# Shaping a nanobody against the easA carrier domain

An aspartate sits in the middle of an acidic helix face on the carrier domain of easA, a nonribosomal peptide synthetase from Emericella nidulans. Glutamates follow it along the helix, and a lysine and hydrophobic side chains lie close by. This surface is the target for a 117-residue nanobody. Every structure here is a computed model, and every effect on binding is a prediction rather than a measurement.

Target sequence: TNNEVVEKDIREICAEVLRRPVGKIKLDKSFIAQGGDSLLAIKLMARCGEAGYTITINDMLQATSIRELCQSVKLAE

Starting nanobody: QVQLQESGGGLVQPGGSLRLSCAASGSIFSISRMGWYRQAPGKQRELVAAIHDDHSALYADSVKGRFTISRDNAKNTVYLQMNSLKPEDTAVYYCTARLAGYAENYWGQGTQVTVSS

Computed backbone of the complex, before any changes:
């Protein structure tokens, strides 16, 4: 489904941004809880945009988990 | 490093079909995701469909049920079967590829699709 593809992509992008193996990125934890900060959130937003996903910095900072963040993602139109 | 060559665009009547192809060459790394974007005159570029190397696929709502993305991993080639075409599908369609372990996309030159009577 689109949701499964989005989660796979966002997990991979988070791994690159946080410089961790993709297997260490927990979907039930937030980006911030796993070492993200506001600067890295900007990088995450930019990389997600390249994959066709629009998310805001506020969405990234407010999401309680990566799974929740993925639910706020919009396809670029 | 990676080169993407699109083909299959053209002029078609509403209700018709086209099949786009895009072959990737020059990469020594596996390609994790391939996809198609399109850009109509005066509009922002939009994601149409994407497919991972495990064949899981994602579609924009505007094309679900009409377009089908597929890929041949051995040939590093992605396809977009476009059925029931509408004038609003008129755009330049761009092939994209993302290498395993990288977040950046590589882009093709684009192929024009025109749906007009």
């Amino acid at each position: 489904t689109n949701n499964e593809v989005v989660e796979k992509d966002i997990r991979e992008i988070c791994a690159e941004v946080l410089r961790r193996p993709v297997g260490k990125i927990k979907l039930d934890k937030s980006f911030i809880a796993q070492g993200g900060d506001s600067l890295l959130a900007i990088k995450l937003m930019a990389r997600c945009g390249e994959a066709g996903y629009t998310i805001t910095i506020n969405d990234m900072l407010q999401a309680t988990s990566i799974r929740e963040l993925c639910q706020s993602v919009k396809l670029a139109e | 490093q990676v080169q993407l060559q699109e083909s299959g665009g053209g002029l078609v009547q509403p209700g018709g079909s086209l099949r786009l192809s895009c072959a990737a060459s020059g990469s020594i790394f596996s390609i994790s995701r391939m996809g198609w974007y399109r850009q109509a005159p005066g509009k922002q570029r939009e994601l149409v469909a994407a497919i991972h190397d495990d064949h899981s696929a994602l579609y924009a709502d505007s094309v679900k049920g009409r377009f089908t993305i597929s890929r041949d991993n051995a040939k590093n080639t992605v396809y977009l079967q476009m059925n029931s075409l509408k004038p609003e599908d008129t755009a330049v369609y761009y092939c994209t590829a993302r290498l395993a372990g990288y977040a950046e996309n590589y882009w093709g030159q684009g192929t024009q699709v025109t749906v007009s009577s």

Residues are numbered sequentially along each chain, with no antibody numbering scheme. The aspartate is the target's Asp9. In the starting model it forms salt bridges with the nanobody's Arg33 and Arg98 and a hydrogen bond with its His52. These come from the three binding loops, CDR1, CDR3 and CDR2 respectively.

Each variant is built on the best design so far, called the reference, and compared with it. All mutations are in the nanobody.

## 1. Ser32Asn/Gly101Leu/Glu104Gly

Ser32 in CDR1 has no lasting contact with the target. In CDR3, Gly101 grazes the target's Glu16, and Glu104 lies at the edge of its Arg47 and Glu50. The variant scores above the starting design and becomes the reference.

Asn32 just reaches the target's Glu12, while Leu101 and Gly104 make no stable contacts. The unchanged Tyr102 now rests on the target's Ala15 and Glu16, although the nanobody's Ala103 and Asn105 each give up a contact. A resettled CDR3 or one less negative charge near an acidic surface may help, but no single mutation can take the credit.

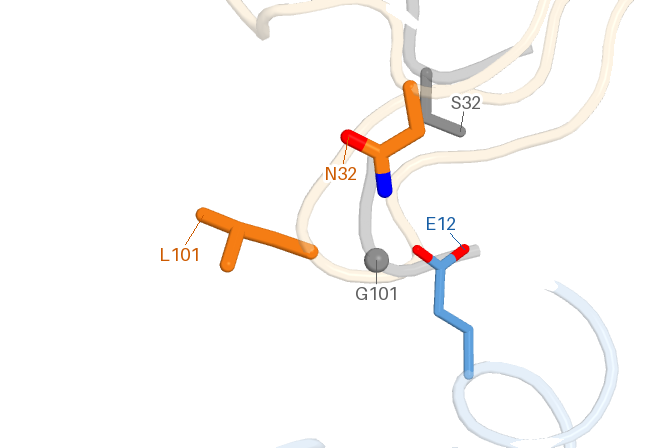
Ser32Asn and Gly101Leu with the target's Glu12, showing old side chains in gray, new ones in orange and target residues in blue. In every panel, a dashed line is a polar contact in that particular model; the text counts only contacts that most of the models share.

## 2. Ala57Leu/Tyr59Ile/Tyr102Ile

In CDR2, Ala57 brushes the target's Thr1, Asn2 and Val5, and the Tyr59 backbone hydrogen-bonds to its Asn2. Tyr102 lies against the target's Ala15 and Glu16. Predicted affinity is much lower, and the mutations are dropped.

Leu57 remains peripheral, Ile59 lacks the hydrogen bond, and Ile102 loses touch with the helix. Arg98 also trades the target's Asp9 for Glu16. With both loops disturbed, the cause is hard to place.

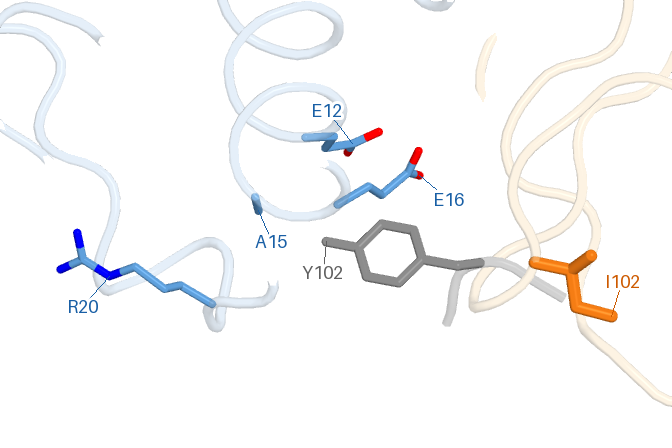
Tyr102Ile with the target's Glu12, Ala15, Glu16 and Arg20.

## 3. Leu58Lys/Arg98Ala/Asn105Gln

Leu58 in CDR2 nestles among the target's Asn2, Val5, Tyr53 and Leu75. In CDR3, Arg98 pairs with the target's Asp9 and Glu12, while Asn105 skims its Arg47 and Glu50. This variant scores far below the reference.

The model cannot place it reliably, so there are no new contacts to read. Putting a charge in a largely hydrophobic patch and removing a salt-bridging arginine are both plausible costs.

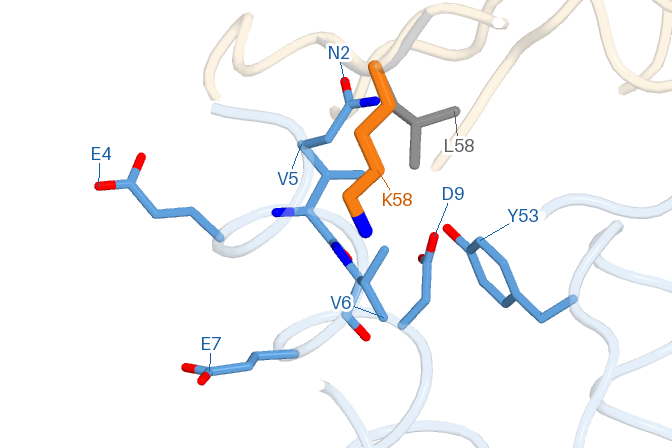
Leu58Lys, overlaid on the earlier pose, with target residues including Asn2, Val5, Val6 and Tyr53.

## 4. Arg33His/Leu58Phe/Tyr59Gln

Besides pairing with the target's Asp9, Arg33 leans on its Ala51 and hydrogen-bonds to the Ala51 backbone and to Tyr53. Leu58 fills the hydrophobic patch, and Tyr59 holds the target's Asn2 through its backbone. Together the mutations are predicted to be very harmful and are not kept.

No trustworthy pose emerges. Histidine is shorter than arginine and mostly neutral, so it probably cannot maintain the same network, though the other mutations may contribute.

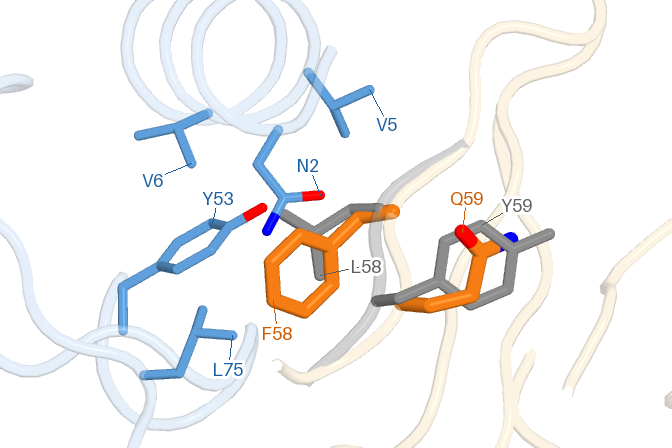
Leu58Phe and Tyr59Gln, overlaid on the earlier pose, with the target's Asn2, Val5, Val6, Tyr53 and Leu75.

## 5. Arg33Ala/Ala57Ser/Tyr102Ala

Arg33 links the target's Asp9 to its Ala51 and Tyr53. Ala57 sits by the first residues of the target chain, and Tyr102 covers the target's Ala15 and Glu16. The variant is expected to be a much weaker binder, so the reference stands.

Its position on the target is uncertain. Alanine can supply neither the charge nor the side-chain hydrogen bonds of Arg33, making that loss a likely contributor.

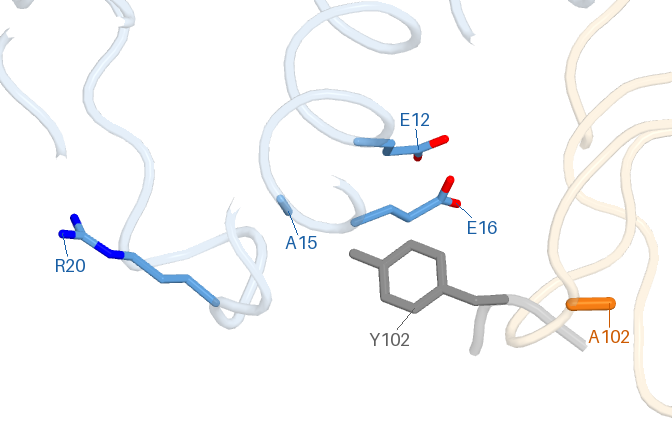
Tyr102Ala with the target's Glu12, Ala15, Glu16 and Arg20.

## 6. Ser56Gly

Ser56 in CDR2 makes only glancing contact with the target's Val5. Removing its side chain is predicted to be harmful, and serine stays.

Gly56 keeps that faint contact, but elsewhere Arg98 loses its salt bridge to the target's Asp9, Arg33 no longer packs against that aspartate, and Tyr102 leaves the target's Ala15. Glycine may loosen the loop enough to unsettle distant contacts.

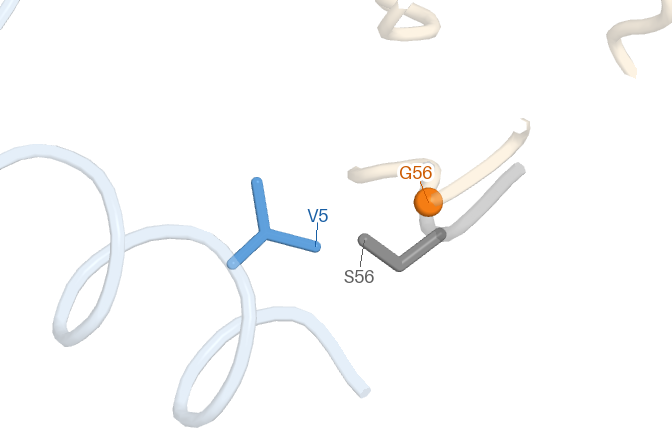
Ser56Gly beside the target's Val5.

## 7. Phe29Ser

Phe29 lies in CDR1 and makes no persistent contact with the target. The mutation is predicted to be harmless, but offers no clear gain and is not carried forward.

Ser29 is equally uninvolved. Being in a binding loop does not by itself put a residue in the interface.

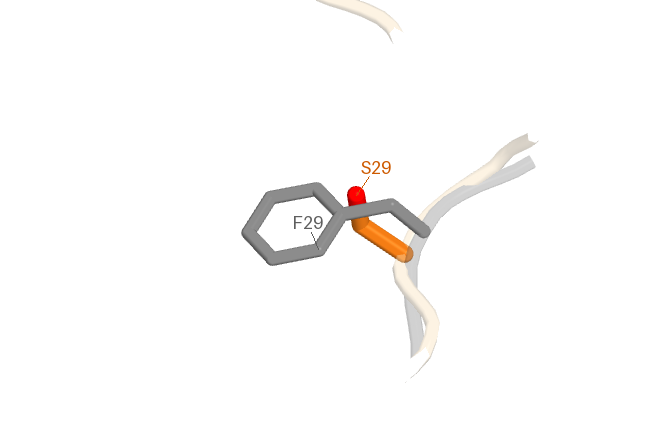
Phe29Ser, with no target residue near enough to be drawn.

## 8. Ala57Leu

This mutation from variant 2 now appears alone, replacing an alanine that brushes the target's Thr1, Asn2 and Val5. Predicted affinity is far lower, and alanine is retained.

Leu57 brushes the same residues, and the only loss is Tyr102's contact with the target's Ala15. The contacts do not explain so large an effect. Still, this mutation could account for much of the drop in variant 2.

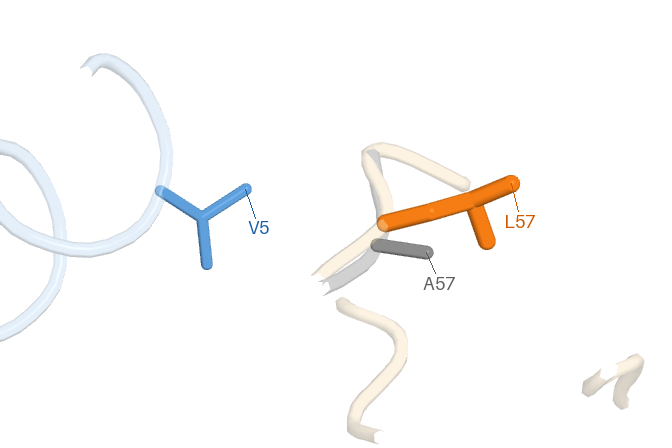
Ala57Leu beside the target's Val5.

## 9. Asn105Lys

Asn105 in CDR3 sits at the rim of the interface, just within reach of the target's Arg47 and Glu50. The lysine variant scores far below the reference and is set aside.

The nanobody shifts, leaving Lys105 grazing the target's Glu77. Framework residues Tyr37 and Leu47 gain contacts at the end of the target chain, while Arg33 stops packing against the target's Asp9 and Ala51. Extra positive charge seems a poor trade when it comes with a displaced central arginine.

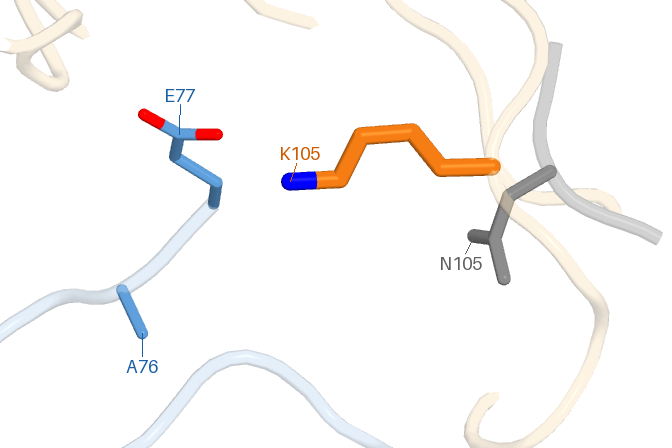
Asn105Lys, with the old binder overlaid on the new pose, near the target's Ala76 and Glu77.

## 10. Ser56Phe

The small serine next to the target's Val5 gives way to an aromatic ring. This variant is expected to be a weaker binder, and the reference is unchanged.

Phe56 gains a contact with the target's Glu4, so the contacts alone do not explain the decline. Since glycine also scores lower, serine may simply suit the shape of this loop.

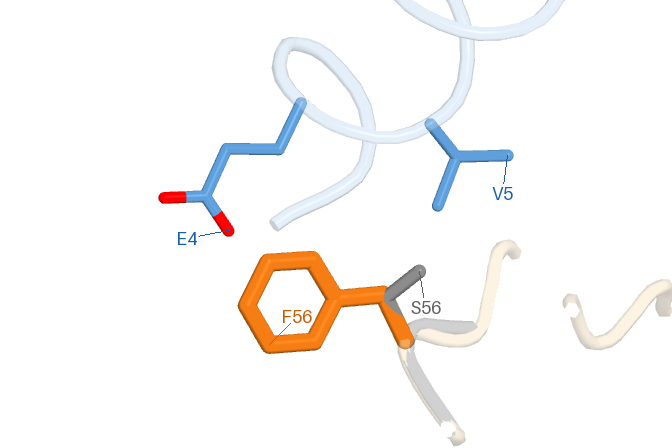
Ser56Phe with the target's Glu4 and Val5.

## 11. Ser30Arg/Ala57Thr/Asn105Thr

Ser30 in CDR1 has no regular partner on the target. Ala57 lightly touches the target's Thr1, Asn2 and Val5, and Asn105 its Arg47 and Glu50. Predicted affinity is lower, so none of the mutations is kept.

Arg30 finds no partner either, and both threonines stay marginal. The nanobody's Asn32 and Asp53 gain polar contacts with the target's Glu12 and Lys8, respectively, but Arg98 loses its salt bridges to Asp9 and Glu12. That exchange may be unfavorable, though its source is unclear.

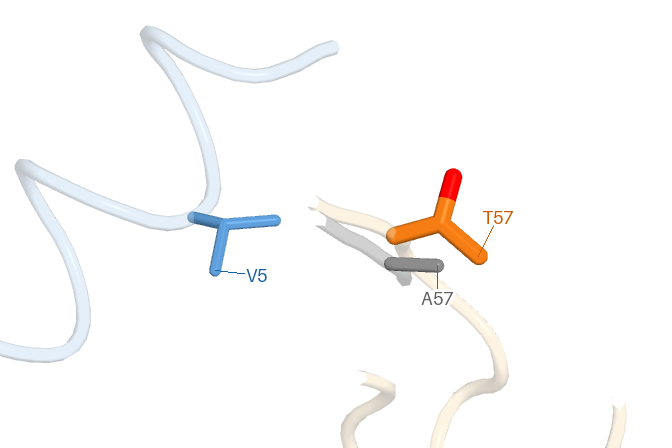
Ala57Thr beside the target's Val5.

## 12. Leu58Phe

Leu58, seated among the target's Asn2, Val5, Tyr53 and Leu75, is the only residue changed here. The variant scores below the reference, and leucine stays.

Phe58 reaches the target's Val6 but loses Tyr53, and Arg33 also loses its hydrogen bond to that tyrosine. The larger, flatter side chain appears to disturb the spot where the hydrophobic patch meets the polar network.

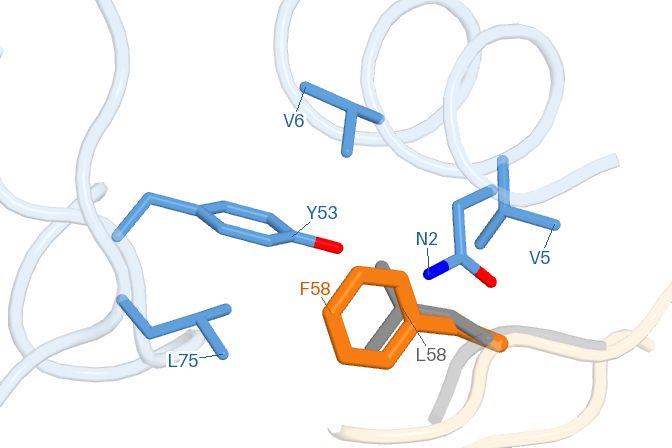
Leu58Phe among the target's Asn2, Val5, Val6, Tyr53 and Leu75.

## 13. His52Arg

His52 in CDR2 lies against the target's Lys8 and Asp9 and hydrogen-bonds to the aspartate. Arginine here is predicted to be very helpful, and this variant becomes the reference.

Arg52 forms salt bridges with the target's Asp9 and Glu12 while lying along its Val5 and Lys8. Its length and charge probably explain the gain, letting it span acids one helical turn apart. Arg98 gives up Asp9 and now pairs with the target's Glu16, spreading the arginines along the helix. Asn32 gains a hydrogen bond to the target's Glu12, and the nanobody's Leu47 makes a backbone hydrogen bond with the target's Ala76.

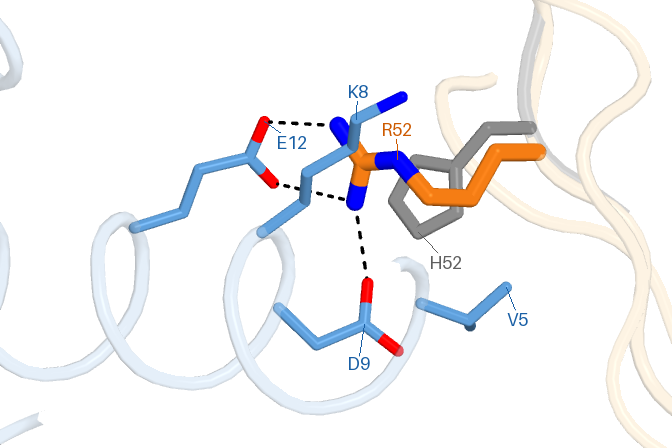
His52Arg with the target's Val5, Lys8, Asp9 and Glu12.

## 14. Leu58His/Leu101Lys/Tyr102His

Leu58 still occupies the hydrophobic patch. In CDR3, Leu101 grazes the target's Glu16 and Tyr102 rests against it. Predicted affinity is much lower than for the new reference, which stays in place.

The model finds no dependable pose. A polar histidine probably suits the target's Val5 and Leu75 poorly, but its effect cannot be separated from the CDR3 mutations.

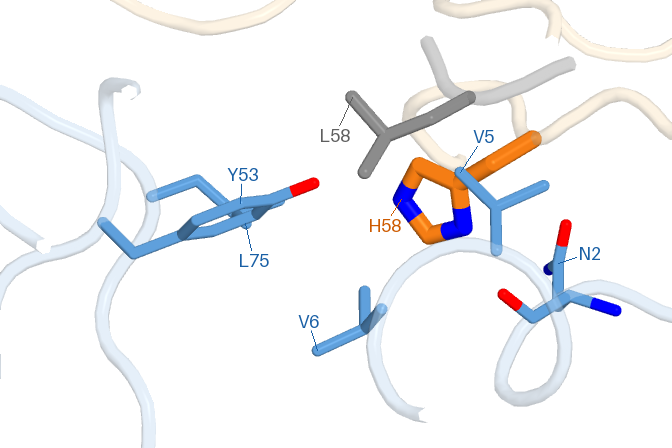
Leu58His among the target's Asn2, Val5, Val6, Tyr53 and Leu75.

## 15. Arg33Asp/Ala57Ser/Tyr102Asn

Arg33 ties together the target's Asp9, Ala51 and Tyr53, while Ala57 borders its Val5 and Tyr102 touches its Glu16. The combination is predicted to be very harmful and is discarded.

Again the pose is unresolved. Charge reversal is the likeliest problem, since an aspartate at position 33 would face the target's Asp9 and be expected to repel it.

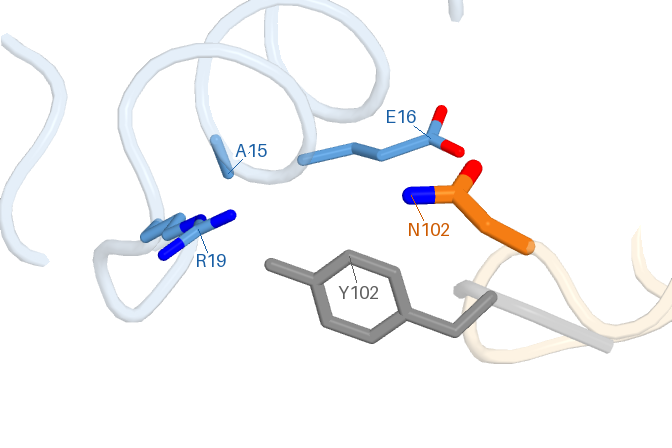
Tyr102Asn, overlaid on the earlier pose, with the target's Ala15, Glu16 and Arg19.

## 16. Leu58Trp/Arg98Ile/Leu101Phe

Leu58 contacts the patch that includes the target's Tyr53. Arg98 forms a salt bridge with the target's Glu16, which Leu101 only skims. The variant scores far below the reference and goes no further.

The pose shifts, with Ile98 against the target's Ala51 and Phe101 still at the margin. Like phenylalanine before it, Trp58 misses the target's Tyr53, and Arg33 loses its hydrogen bond there. The repeated pattern suggests that a large ring fits badly at position 58.

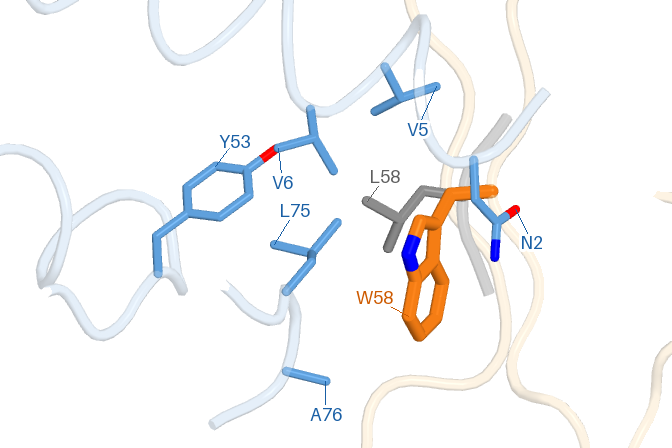
Leu58Trp with the target's Asn2, Val5, Val6, Tyr53, Leu75 and Ala76.

## 17. Arg52Tyr/Ser56Ala/Tyr59Thr

Arg52 bridges the target's Asp9 and Glu12, Ser56 brushes its Val5 and Lys8, and the Tyr59 backbone bonds to its Asn2. This variant is expected to be a far weaker binder and is not adopted.

Tyr52 hydrogen-bonds to the target's Asp9, much as histidine did, but cannot form salt bridges. Ala56 meets the target's Glu4, and Thr59 preserves the backbone bond. The missing charge is probably a major cost, alongside Arg33's lost hydrogen bonds to the target's Ala51 and Tyr53.

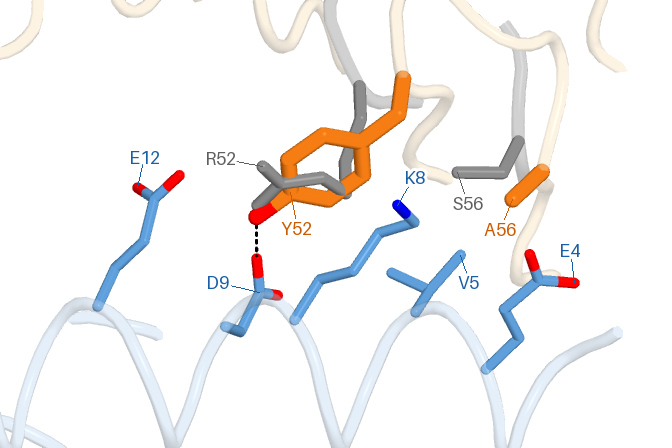
Arg52Tyr and Ser56Ala with the target's Glu4, Val5, Lys8, Asp9 and Glu12.

## 18. Asn32Tyr/Arg33Leu/Leu58Met

Asn32 hydrogen-bonds to the target's Glu12, Arg33 pairs with its Asp9 and reaches Ala51 and Tyr53, and Leu58 fills the neighboring patch. Predicted affinity is far lower, leaving the reference as it is.

In a shifted pose, Tyr32 hydrogen-bonds to the target's Asp9, while Leu33 only grazes its Val5. Met58 keeps the target's Val5 and Leu75 but loses Asn2 and Tyr53. A neutral hydrogen bond seems unable to replace the arginine's network.

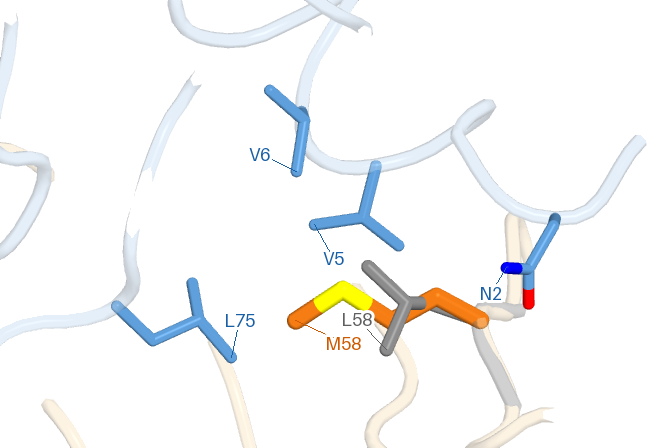
Leu58Met, with the old binder overlaid on the new pose, near the target's Asn2, Val5, Val6 and Leu75.

## 19. Tyr59Leu/Leu101Ile/Tyr102Met

Tyr59 holds the target's Asn2 through its backbone, while Leu101 grazes the target's Glu16 and Tyr102 lies against it. The mutations are predicted to be harmless, scoring about level with the reference without replacing it.

Leu59 keeps the backbone bond, which does not require a tyrosine. Ile101 and Met102 make no lasting contacts, and Arg98 loses its salt bridge to the target's Glu16. This end of the interface appears to matter little once Arg52 is present.

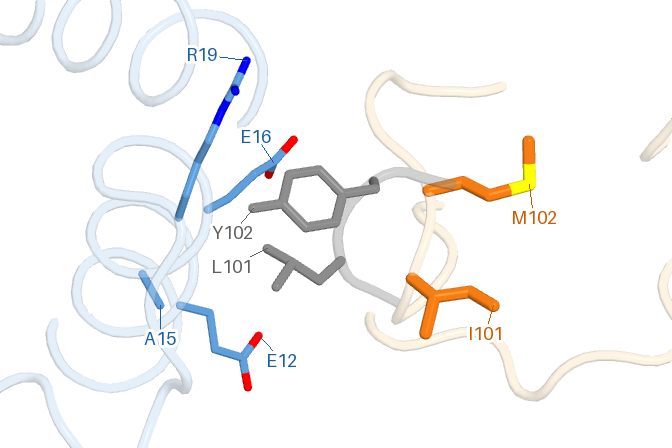
Tyr102Met and Leu101Ile with the target's Glu12, Ala15, Glu16 and Arg19.

## The final design

The best design is variant 13, which carries Ser32Asn/His52Arg/Gly101Leu/Glu104Gly. Its predicted affinity is far higher than that of the starting nanobody, and its interface is modelled with confidence.

Final sequence: QVQLQESGGGLVQPGGSLRLSCAASGSIFSINRMGWYRQAPGKQRELVAAIRDDHSALYADSVKGRFTISRDNAKNTVYLQMNSLKPEDTAVYYCTARLALYAGNYWGQGTQVTVSS

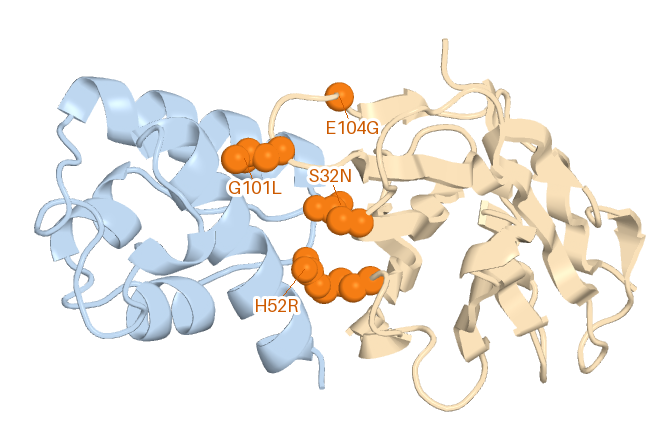
The whole final complex, with the target in pale blue, the binder in pale orange and side chains that differ from the start as orange spheres.

## What this target wants from a binder

The predictions favor long, positively charged side chains aimed at the target's Asp9 and Glu12. The clearest case is the nanobody's Arg52, which reaches both. Arg33 appears to anchor the interface by linking the target's Asp9, Ala51 and Tyr53. Every variant lacking it scores far lower, although all carry other mutations too.

Beside these charges, the predictions favor a medium-sized aliphatic side chain at position 58, where leucine fits against the target's Val5, Tyr53 and Leu75. Supporting contacts come from the nanobody's Asn32 to the target's Glu12, Asp54 to Lys8, and the backbone at position 59 to Asn2. Framework residues 37, 46 and 47 hold the target's loops around Gly52, Ala76 and Glu77. Contacts with the target's Glu16 look more dispensable, and nanobody positions 29, 59, 101 and 102 tolerate at least some substitutions.

The predictions argue against an aromatic ring at nanobody position 58, a bulky leucine in place of Ala57, glycine or phenylalanine in place of Ser56, and lysine at 105. Positive charge is favored where it can pair with the target's acids while leaving the central contacts in place.